Researcher: The starting design is a 66-residue minibinder against a DUF3299 domain-containing protein from Planctomycetota.

Target: MVESPVEAPVAEAPAETPPSRLSDQTFDDIKFDIEPDAPFDRSMLTDKVRELDGERIRIRGYILPTAQQRGIKRFVLVRDNQECCFGPGAALYDCILVTMQEGETAEFSVRPVAVEGEFAIDEFVGPDGTTLAIYRLTGEAVE

Starting binder: GSEIYKYFEREFIKAAKKGKKAKKEFLKEMRRKQGKDMLKPFSRFVYLYAAVMEDKELMEEMLKLQ

Predicted complex (target, then binder):
Amino acid sequence: MVESPVEAPVAEAPAETPPSRLSDQTFDDIKFDIEPDAPFDRSMLTDKVRELDGERIRIRGYILPTAQQRGIKRFVLVRDNQECCFGPGAALYDCILVTMQEGETAEFSVRPVAVEGEFAIDEFVGPDGTTLAIYRLTGEAVE
Amino acid sequence: GSEIYKYFEREFIKAAKKGKKAKKEFLKEMRRKQGKDMLKPFSRFVYLYAAVMEDKELMEEMLKLQ
């Protein structure tokens, strides 16, 4: 079955299957209840979030600035660029670690972007044993 | 959000753009000037930044500061 390649990864013209089975999500869809200062545990996740594990999604957010402007393979997508991502009051569910799939890159923008790709629940633990991130996305396109 | 953490994130990124030496000097000055209470939230940012940038040396340095 030939589906429209126009919605193919934003790159625009690769000869690939169209990504017709993306589900639109927001950061509100991936929130969950966690007490301040509580260590993260997977049992805290909602059924909705668990259902997204391994699914292709489209989600809008801001690219956290780094030293790179172009050819970005890895970045953090955040709900709100007006908040400190990792200071007091930061929420684990408000950021996603994005790794672009082979052959794809992103470009920094101050505007919100939409990232499409495979969502995963995957803990990233920091140097003091604190969980710093819990969501990952293998990016197929950024628009 | 905390405006002071945003300021330090921006200044760290500026130093990182200058190179490895400037990045390290910035972290040393941050530790010296700001004390323990500022280190934890900022160290989370730096560690995640290093992971995103695949900067294994910086990740190791952050592990040593714990």
């Amino acid at each position: 079955m030939v589906e429209s390649p126009v919605e193919a990864p934003v790159a625009e013209a690769p000869a690939e299957t169209p990504p017709s089975r993306l589900s639109d999500q927001t950061f509100d869809d991936i929130k969950f209840d966690i007490e301040p200062d509580a260590p993260f545990d997977r049992s805290m996740l909602t059924d909705k979030v668990r259902e997204l594990d391994g699914e292709r999604i489209r989600i809008r957010g801001y690219i956290l600035p780094t030293a790179q402007q172009r050819g970005i393979k890895r970045f953090v997508l955040v709900r709100d660029n007006q908040e400190c991502c990792f200071g007091p009051g930061a929420a684990l569910y408000d950021c996603i670690l994005v790794t672009m799939q082979e052959g794809e890159t992103a470009e920094f923008s101050v505007r919100p972007v939409a990232v499409e790709g495979e969502f995963a629940i995957d803990e990233f633990v920091g140097p003091d044993g604190t969980t710093l991130a819990i969501y990952r996305l293998t990016g197929e396109a950024v628009e | 959000g905390s405006e002071i953490y945003k300021y330090f994130e921006r200044e760290f990124i500026k130093a990182a753009k200058k190179g490895k030496k400037a990045k390290k000097e910035f972290l040393k000055e941050m530790r010296r000037k700001q004390g323990k209470d500022m280190l934890k939230p900022f160290s989370r940012f730096v560690y995640l930044y290093a992971a995103v940038m695949e900067d294994k040396e910086l990740m190791e340095e952050m592990l040593k500061l714990q």

How does it sit?

Modeller: Binder helix 3 lies across the target's Phe86, Phe124 and Leu132, reaching strand residues Arg74 and Val76. Helix 1 meets loops around target Thr66 and Cys84, and helix 4 touches target Pro127. All structures and binding outcomes here are computed, not measured. Each step mutates the reference, the best design so far.

Researcher: What's the binding verdict on R44F?

Modeller: Unfavorable: weaker predicted binding. Binder Arg44, in helix 3, packs against target Leu132. Phenylalanine keeps that contact and adds target Asp128 and Thr130, but a nonpolar ring may suit those polar neighbors poorly.

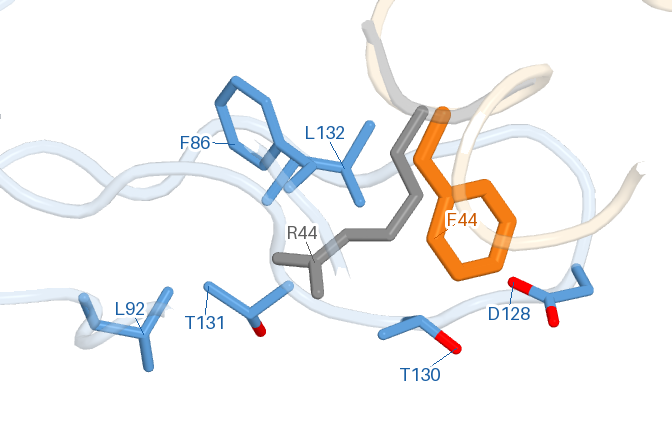
R44F beside target Asp128, Thr130 and Leu132, with the old side chain gray, the new orange and target residues blue. Dashes in these pictures mark polar contacts in a single prediction; the discussion ignores those that don't recur across predictions.

Researcher: Is binding enhanced by K6L with F45W?

Modeller: No, it is predicted to be essentially unaltered. In helix 1, leucine loses Lys6's hydrogen bond to the target's Gln82 backbone and its contact with Glu83. In helix 3, tryptophan meets target Phe86 as phenylalanine does. The reference stays.

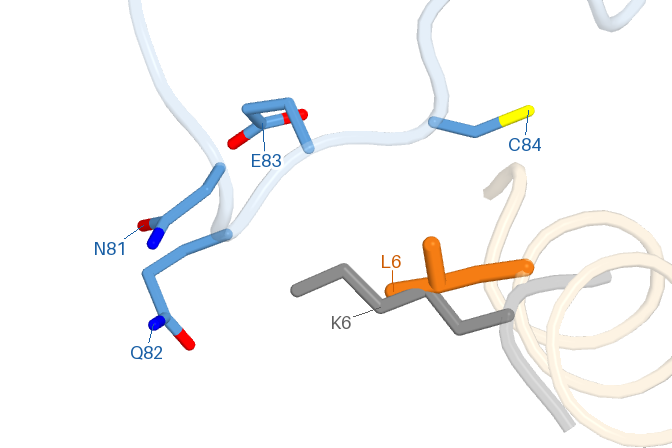
K6L beside target Gln82, Glu83 and Cys84.

Researcher: Briefly: F45M and binding?

Modeller: It improves predicted binding and becomes the reference. Methionine still rests on target Phe86, while binder Arg44 gains packing against target Phe86 and Leu92 and a hydrogen bond to the Leu132 backbone. That resettling may outweigh binder Tyr47's lost contacts with target Phe124 and Gly126.

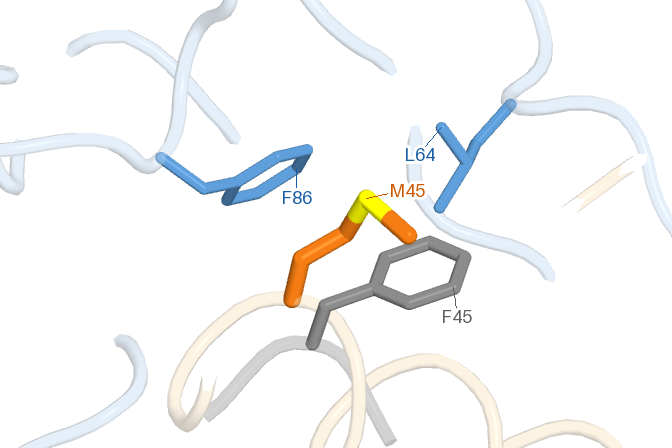
F45M beside target Leu64 and Phe86.

Researcher: What's the verdict on Y5F with P41D?

Modeller: Unfavorable: much weaker predicted binding. In helix 1, Phe5 keeps tyrosine's contacts with target Cys84 and Pro88 and adds Gly87. In helix 3, Asp41 only grazes target Pro88, against which proline packs. Binder Arg44 trades its recent gains for a salt bridge to target Asp128, which may explain the drop.

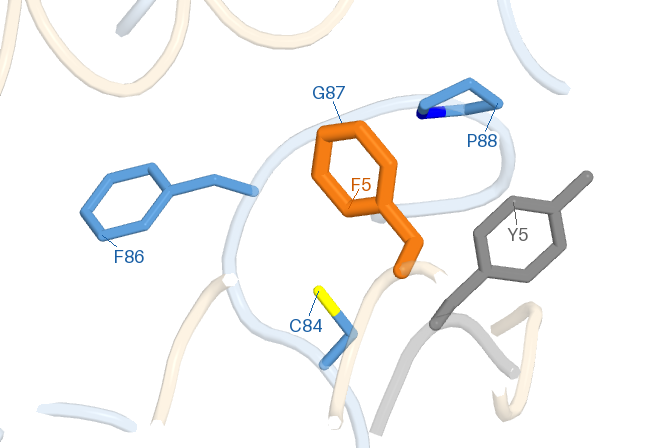
Y5F beside target Cys84, Gly87 and Pro88.

Researcher: Does Q34Y with P41D enhance binding?

Modeller: Yes, in the prediction, and both carry forward. Binder position 34, in helix 2, has no steady target contact either way. This time Asp41 stays against target Pro88, while binder Met45 gains target Leu64 and binder Glu54 forms a salt bridge with target Arg74. Aspartate is evidently tolerable, though neither mutation earns sole credit.

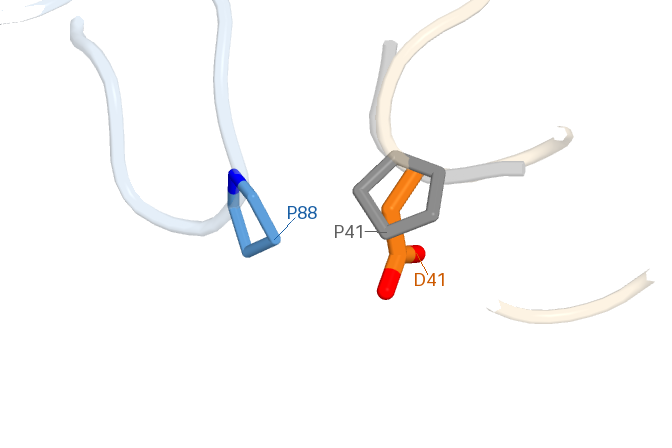
P41D beside target Pro88.

Researcher: Briefly: K6W plus Y49K?

Modeller: They greatly impair predicted binding, and the binder shifts. Trp6 leaves lysine's partners, target Asn81, Glu83 and Cys84, for Leu64. In helix 3, Tyr49 packs on target Thr66 and hydrogen-bonds to the Ala67 backbone; lysine keeps Thr66 but bonds to the Pro65 backbone instead. Either change could unseat the binder.

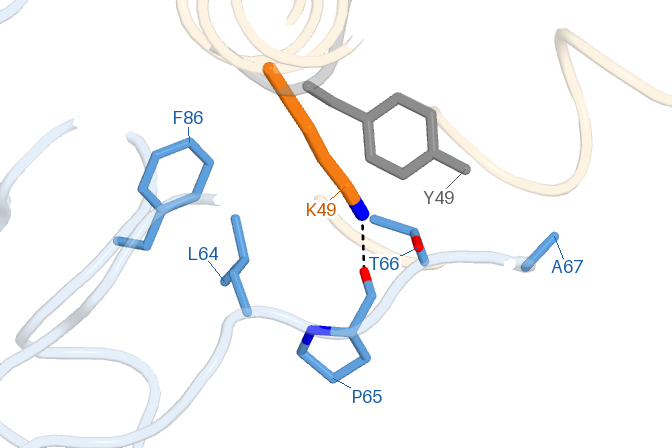
Y49K beside target Pro65, Thr66 and Ala67.

Researcher: What's the verdict on K40Y with L48Y?

Modeller: Unfavorable: predicted binding is far weaker, with no reliable placement of the binder. Both lie in helix 3. Tyrosine cannot reproduce Lys40's salt bridge to target Asp128. Leu48 nestles among target Phe86, Leu97, Phe124 and Leu132, a hydrophobic pocket that a larger, hydroxyl-bearing ring may overfill.

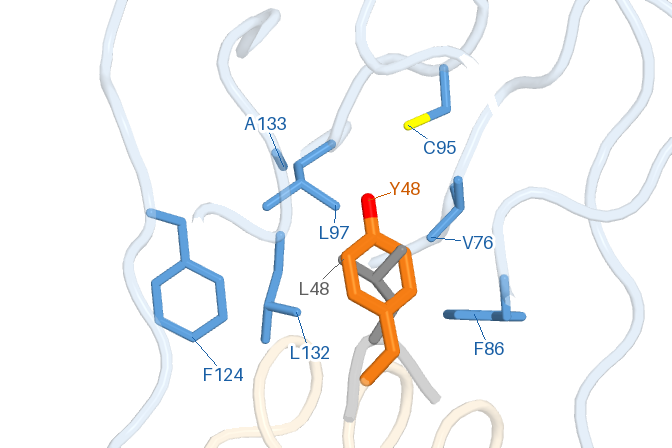
L48Y beside target Phe86, Leu97, Phe124 and Leu132.

Researcher: Is binding enhanced by E9R with R44G?

Modeller: No, it is predicted to fall sharply, and the binder's position becomes uncertain. Glu9, in helix 1, only skims target Leu64 and the Cys84 loop. Arg44 hydrogen-bonds to the backbones of target Cys85 and Leu132 and packs against Phe86 and Leu92. Glycine removes that side chain and can loosen a helix, making it the likelier cause.

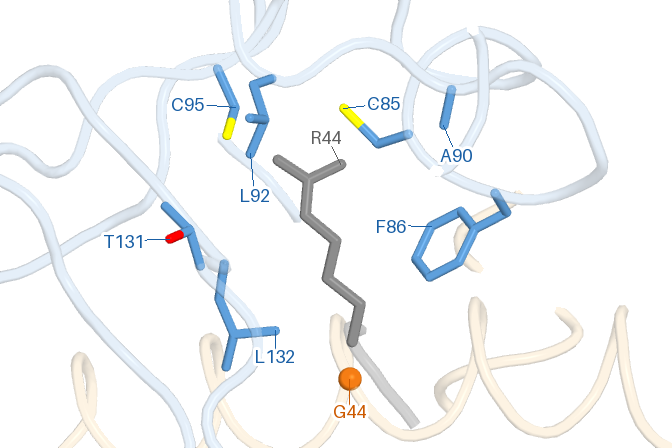
R44G beside target Cys85, Phe86, Leu92 and Leu132.

Researcher: Briefly: K17E plus V52P?

Modeller: They badly impair predicted binding. In helix 1, glutamate touches target Ala67 just as lysine does. Val52, late in helix 3, packs on target Arg74 and Phe75, whereas proline keeps only Arg74. Lacking a backbone NH, proline may also distort the helix.

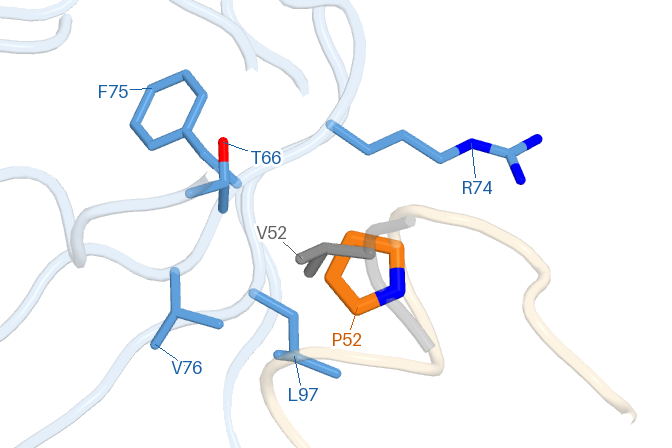
V52P beside target Arg74 and Phe75.

Researcher: What's the verdict on Y5E with Y47H?

Modeller: Unfavorable: much weaker predicted binding. Glu5 still reaches target Cys84 and Pro88, but puts charge against largely nonpolar partners. In helix 3, His47 keeps tyrosine's contacts with target Pro127 and Leu132 but loses Asp128. Both sites may prefer a larger aromatic surface.

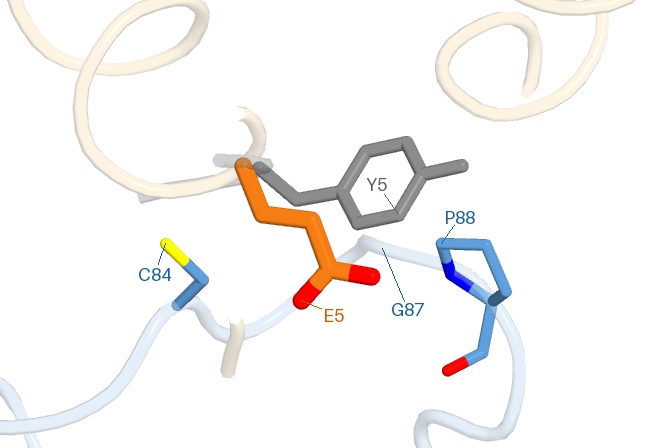
Y5E beside target Cys84, Gly87 and Pro88.

Researcher: Does K40M with V52W enhance binding?

Modeller: No, predicted binding is greatly diminished. Met40 loses the salt bridge to target Asp128. Trp52 reaches beyond valine's partners to target Leu97, Val98 and Arg136, but the binder shifts, and its Tyr5 and Lys6 leave target Cys84. The extra bulk may gain local contacts at the expense of overall fit.

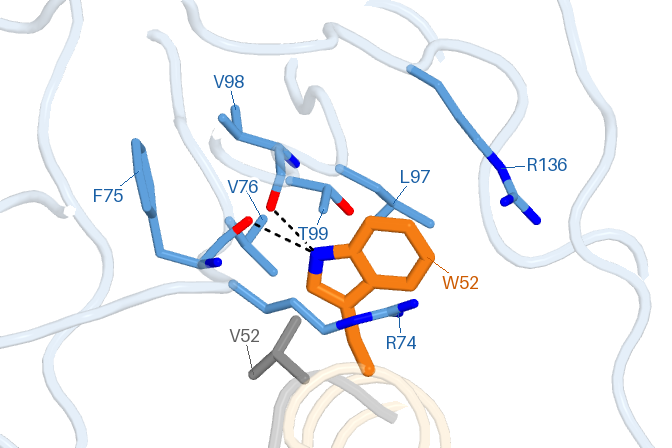
V52W beside target Arg74, Phe75, Leu97, Val98 and Arg136.

Researcher: Briefly: Y47M plus Y49M?

Modeller: They impair predicted binding. Met47 loses target Pro127, and Met49, though gaining target Leu64, cannot replace tyrosine's hydrogen bond to the Ala67 backbone. Binder Arg44 also loses its bond to target Cys85. Hydrophobicity alone seems insufficient for this pair.

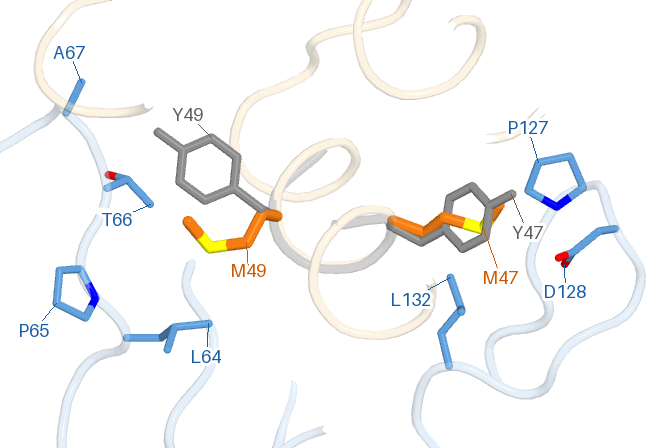
Y47M and Y49M beside target Thr66, Ala67, Pro127 and Leu132.

Researcher: What's the verdict on Y5F with M45Y?

Modeller: Indifferent: no real predicted change, so neither is kept. Phe5 retains target Cys84 and Pro88 and adds Phe86 and Gly87. Tyr45 covers target Leu64 and Phe86, as methionine does. Tyr5's hydroxyl appears dispensable in this combination.

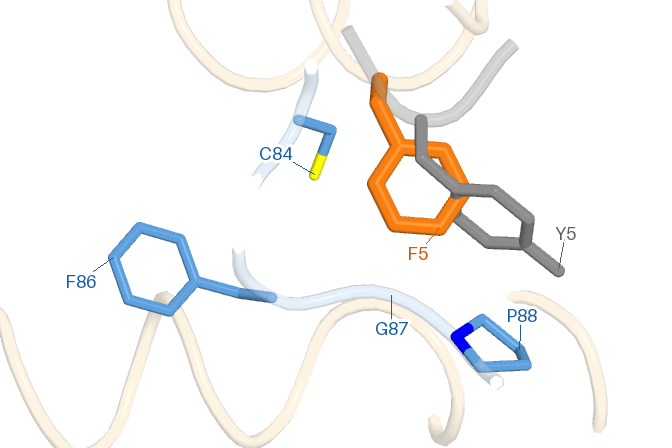
Y5F beside target Cys84, Phe86, Gly87 and Pro88.

Researcher: Is binding enhanced by K17R with R44E?

Modeller: No, it drops steeply in the prediction, with no dependable binding arrangement. Arginine preserves the charge of Lys17, which touches target Ala67. Glutamate, however, cannot donate Arg44's hydrogen bonds to the target backbone and may be repelled by target Asp128.

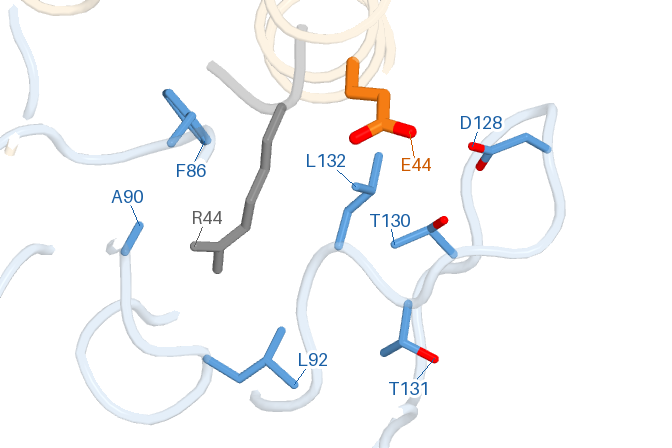
R44E beside target Phe86, Asp128 and Leu132.

Researcher: Briefly: I13V plus R44M?

Modeller: They severely impair predicted binding, leaving the binder's placement unresolved. Valine shortens Ile13, which packs from helix 1 against target Pro65. Methionine offers a long, flexible side chain without arginine's charge or hydrogen-bond donors. Together with the other Arg44 replacements, this suggests its polar tip matters.

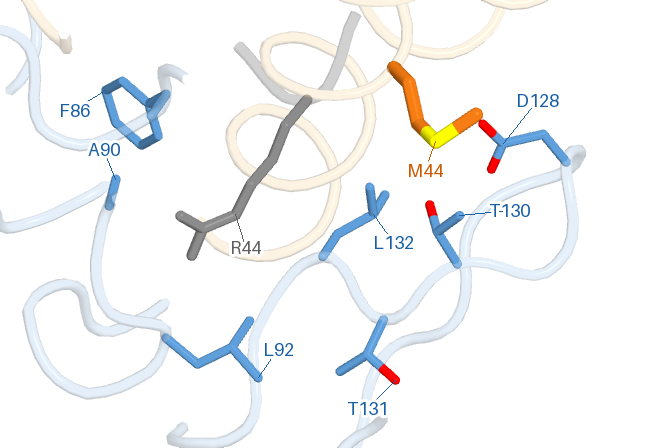
R44M, laid onto the reference's pose, beside target Phe86, Leu92 and Leu132.

Researcher: What's the verdict on K21E with M45Y?

Modeller: Favorable: stronger predicted binding, making this the new reference. Binder position 21, in helix 2, has no steady target contact before or after. Tyr45 keeps target Leu64 and Phe86, and binder Met53 regains target Gln68, while binder Lys6 and Arg44 lose some contacts. These changes don't clearly explain the gain, and M45Y with Y5F is neutral, so tyrosine alone cannot be credited.

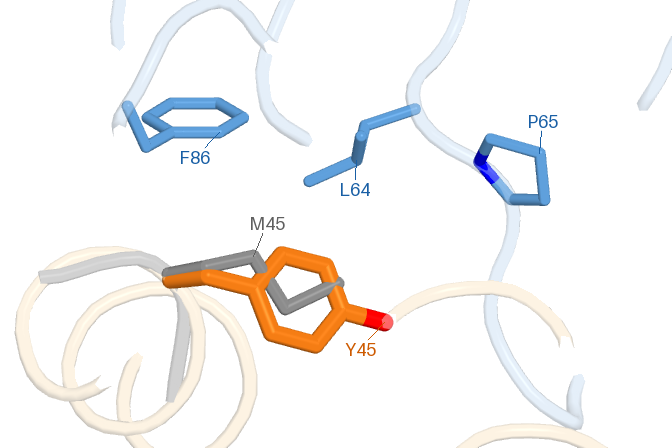
M45Y beside target Leu64, Pro65 and Phe86.

Researcher: Does Y49S enhance binding?

Modeller: No, predicted binding is far weaker. Serine hardly reaches target Thr66 and loses the bond to Ala67. Helix 1 also loses contacts with target Pro65, Ala67 and Pro88. This lone mutation suggests that tyrosine's ring and far-reaching hydroxyl help seat both helices.

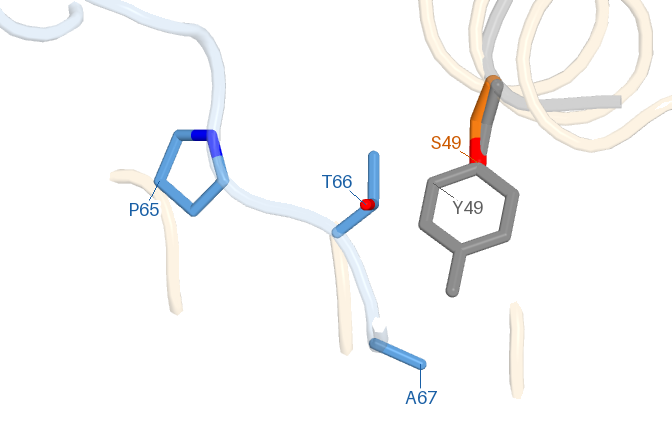
Y49S beside target Pro65, Thr66 and Ala67.

Researcher: Briefly: G1Q and binding?

Modeller: No real predicted effect, so the reference stays. At the binder's N-terminus, neither glycine nor glutamine now holds a steady target contact.

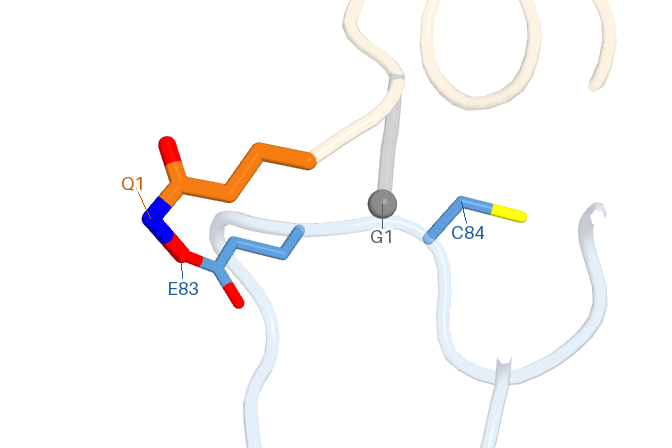
G1Q near target Glu83 and Cys84.

Researcher: Which design is best overall?

Modeller: The one carrying K21E, Q34Y, P41D and F45Y, the last by way of methionine. It is predicted to bind far better than the start, with a confidently modelled interface.

Final binder: GSEIYKYFEREFIKAAKKGKEAKKEFLKEMRRKYGKDMLKDFSRYVYLYAAVMEDKELMEEMLKLQ

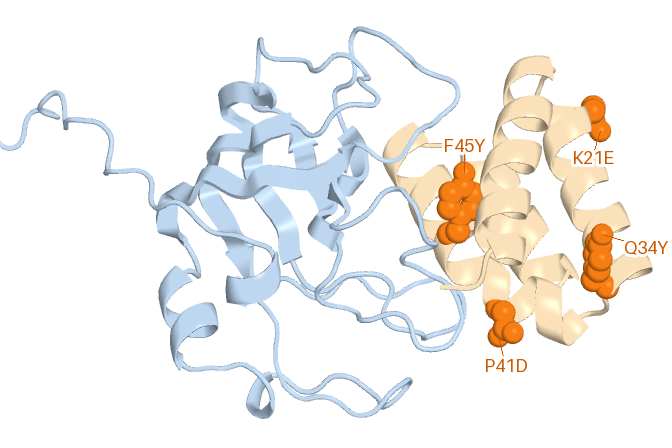
The final complex, with the target pale blue, the binder pale orange and side chains differing from the start as orange spheres.

Researcher: What does this target want from a binder?

Modeller: The predictions favor an interface carried by helix 3. The clearest preferences are binder Arg44, bonding to the backbones of target Cys85 and Leu132, and binder Tyr49, spanning target Thr66 and Ala67. Binder position 45 accepts methionine or an aromatic against target Phe86.

Paired mutations give less certain support for leucine at binder position 48 in the hydrophobic pocket, compact valine at 52, lysine at 40 facing target Asp128, tyrosine at 47 against target Pro127, and an aromatic at 5 against target Pro88.

The predictions disfavor replacing Arg44 or Tyr49, and caution against extra bulk at 48 or 52, glycine at 44 and proline at 52, even where a new side chain adds contacts.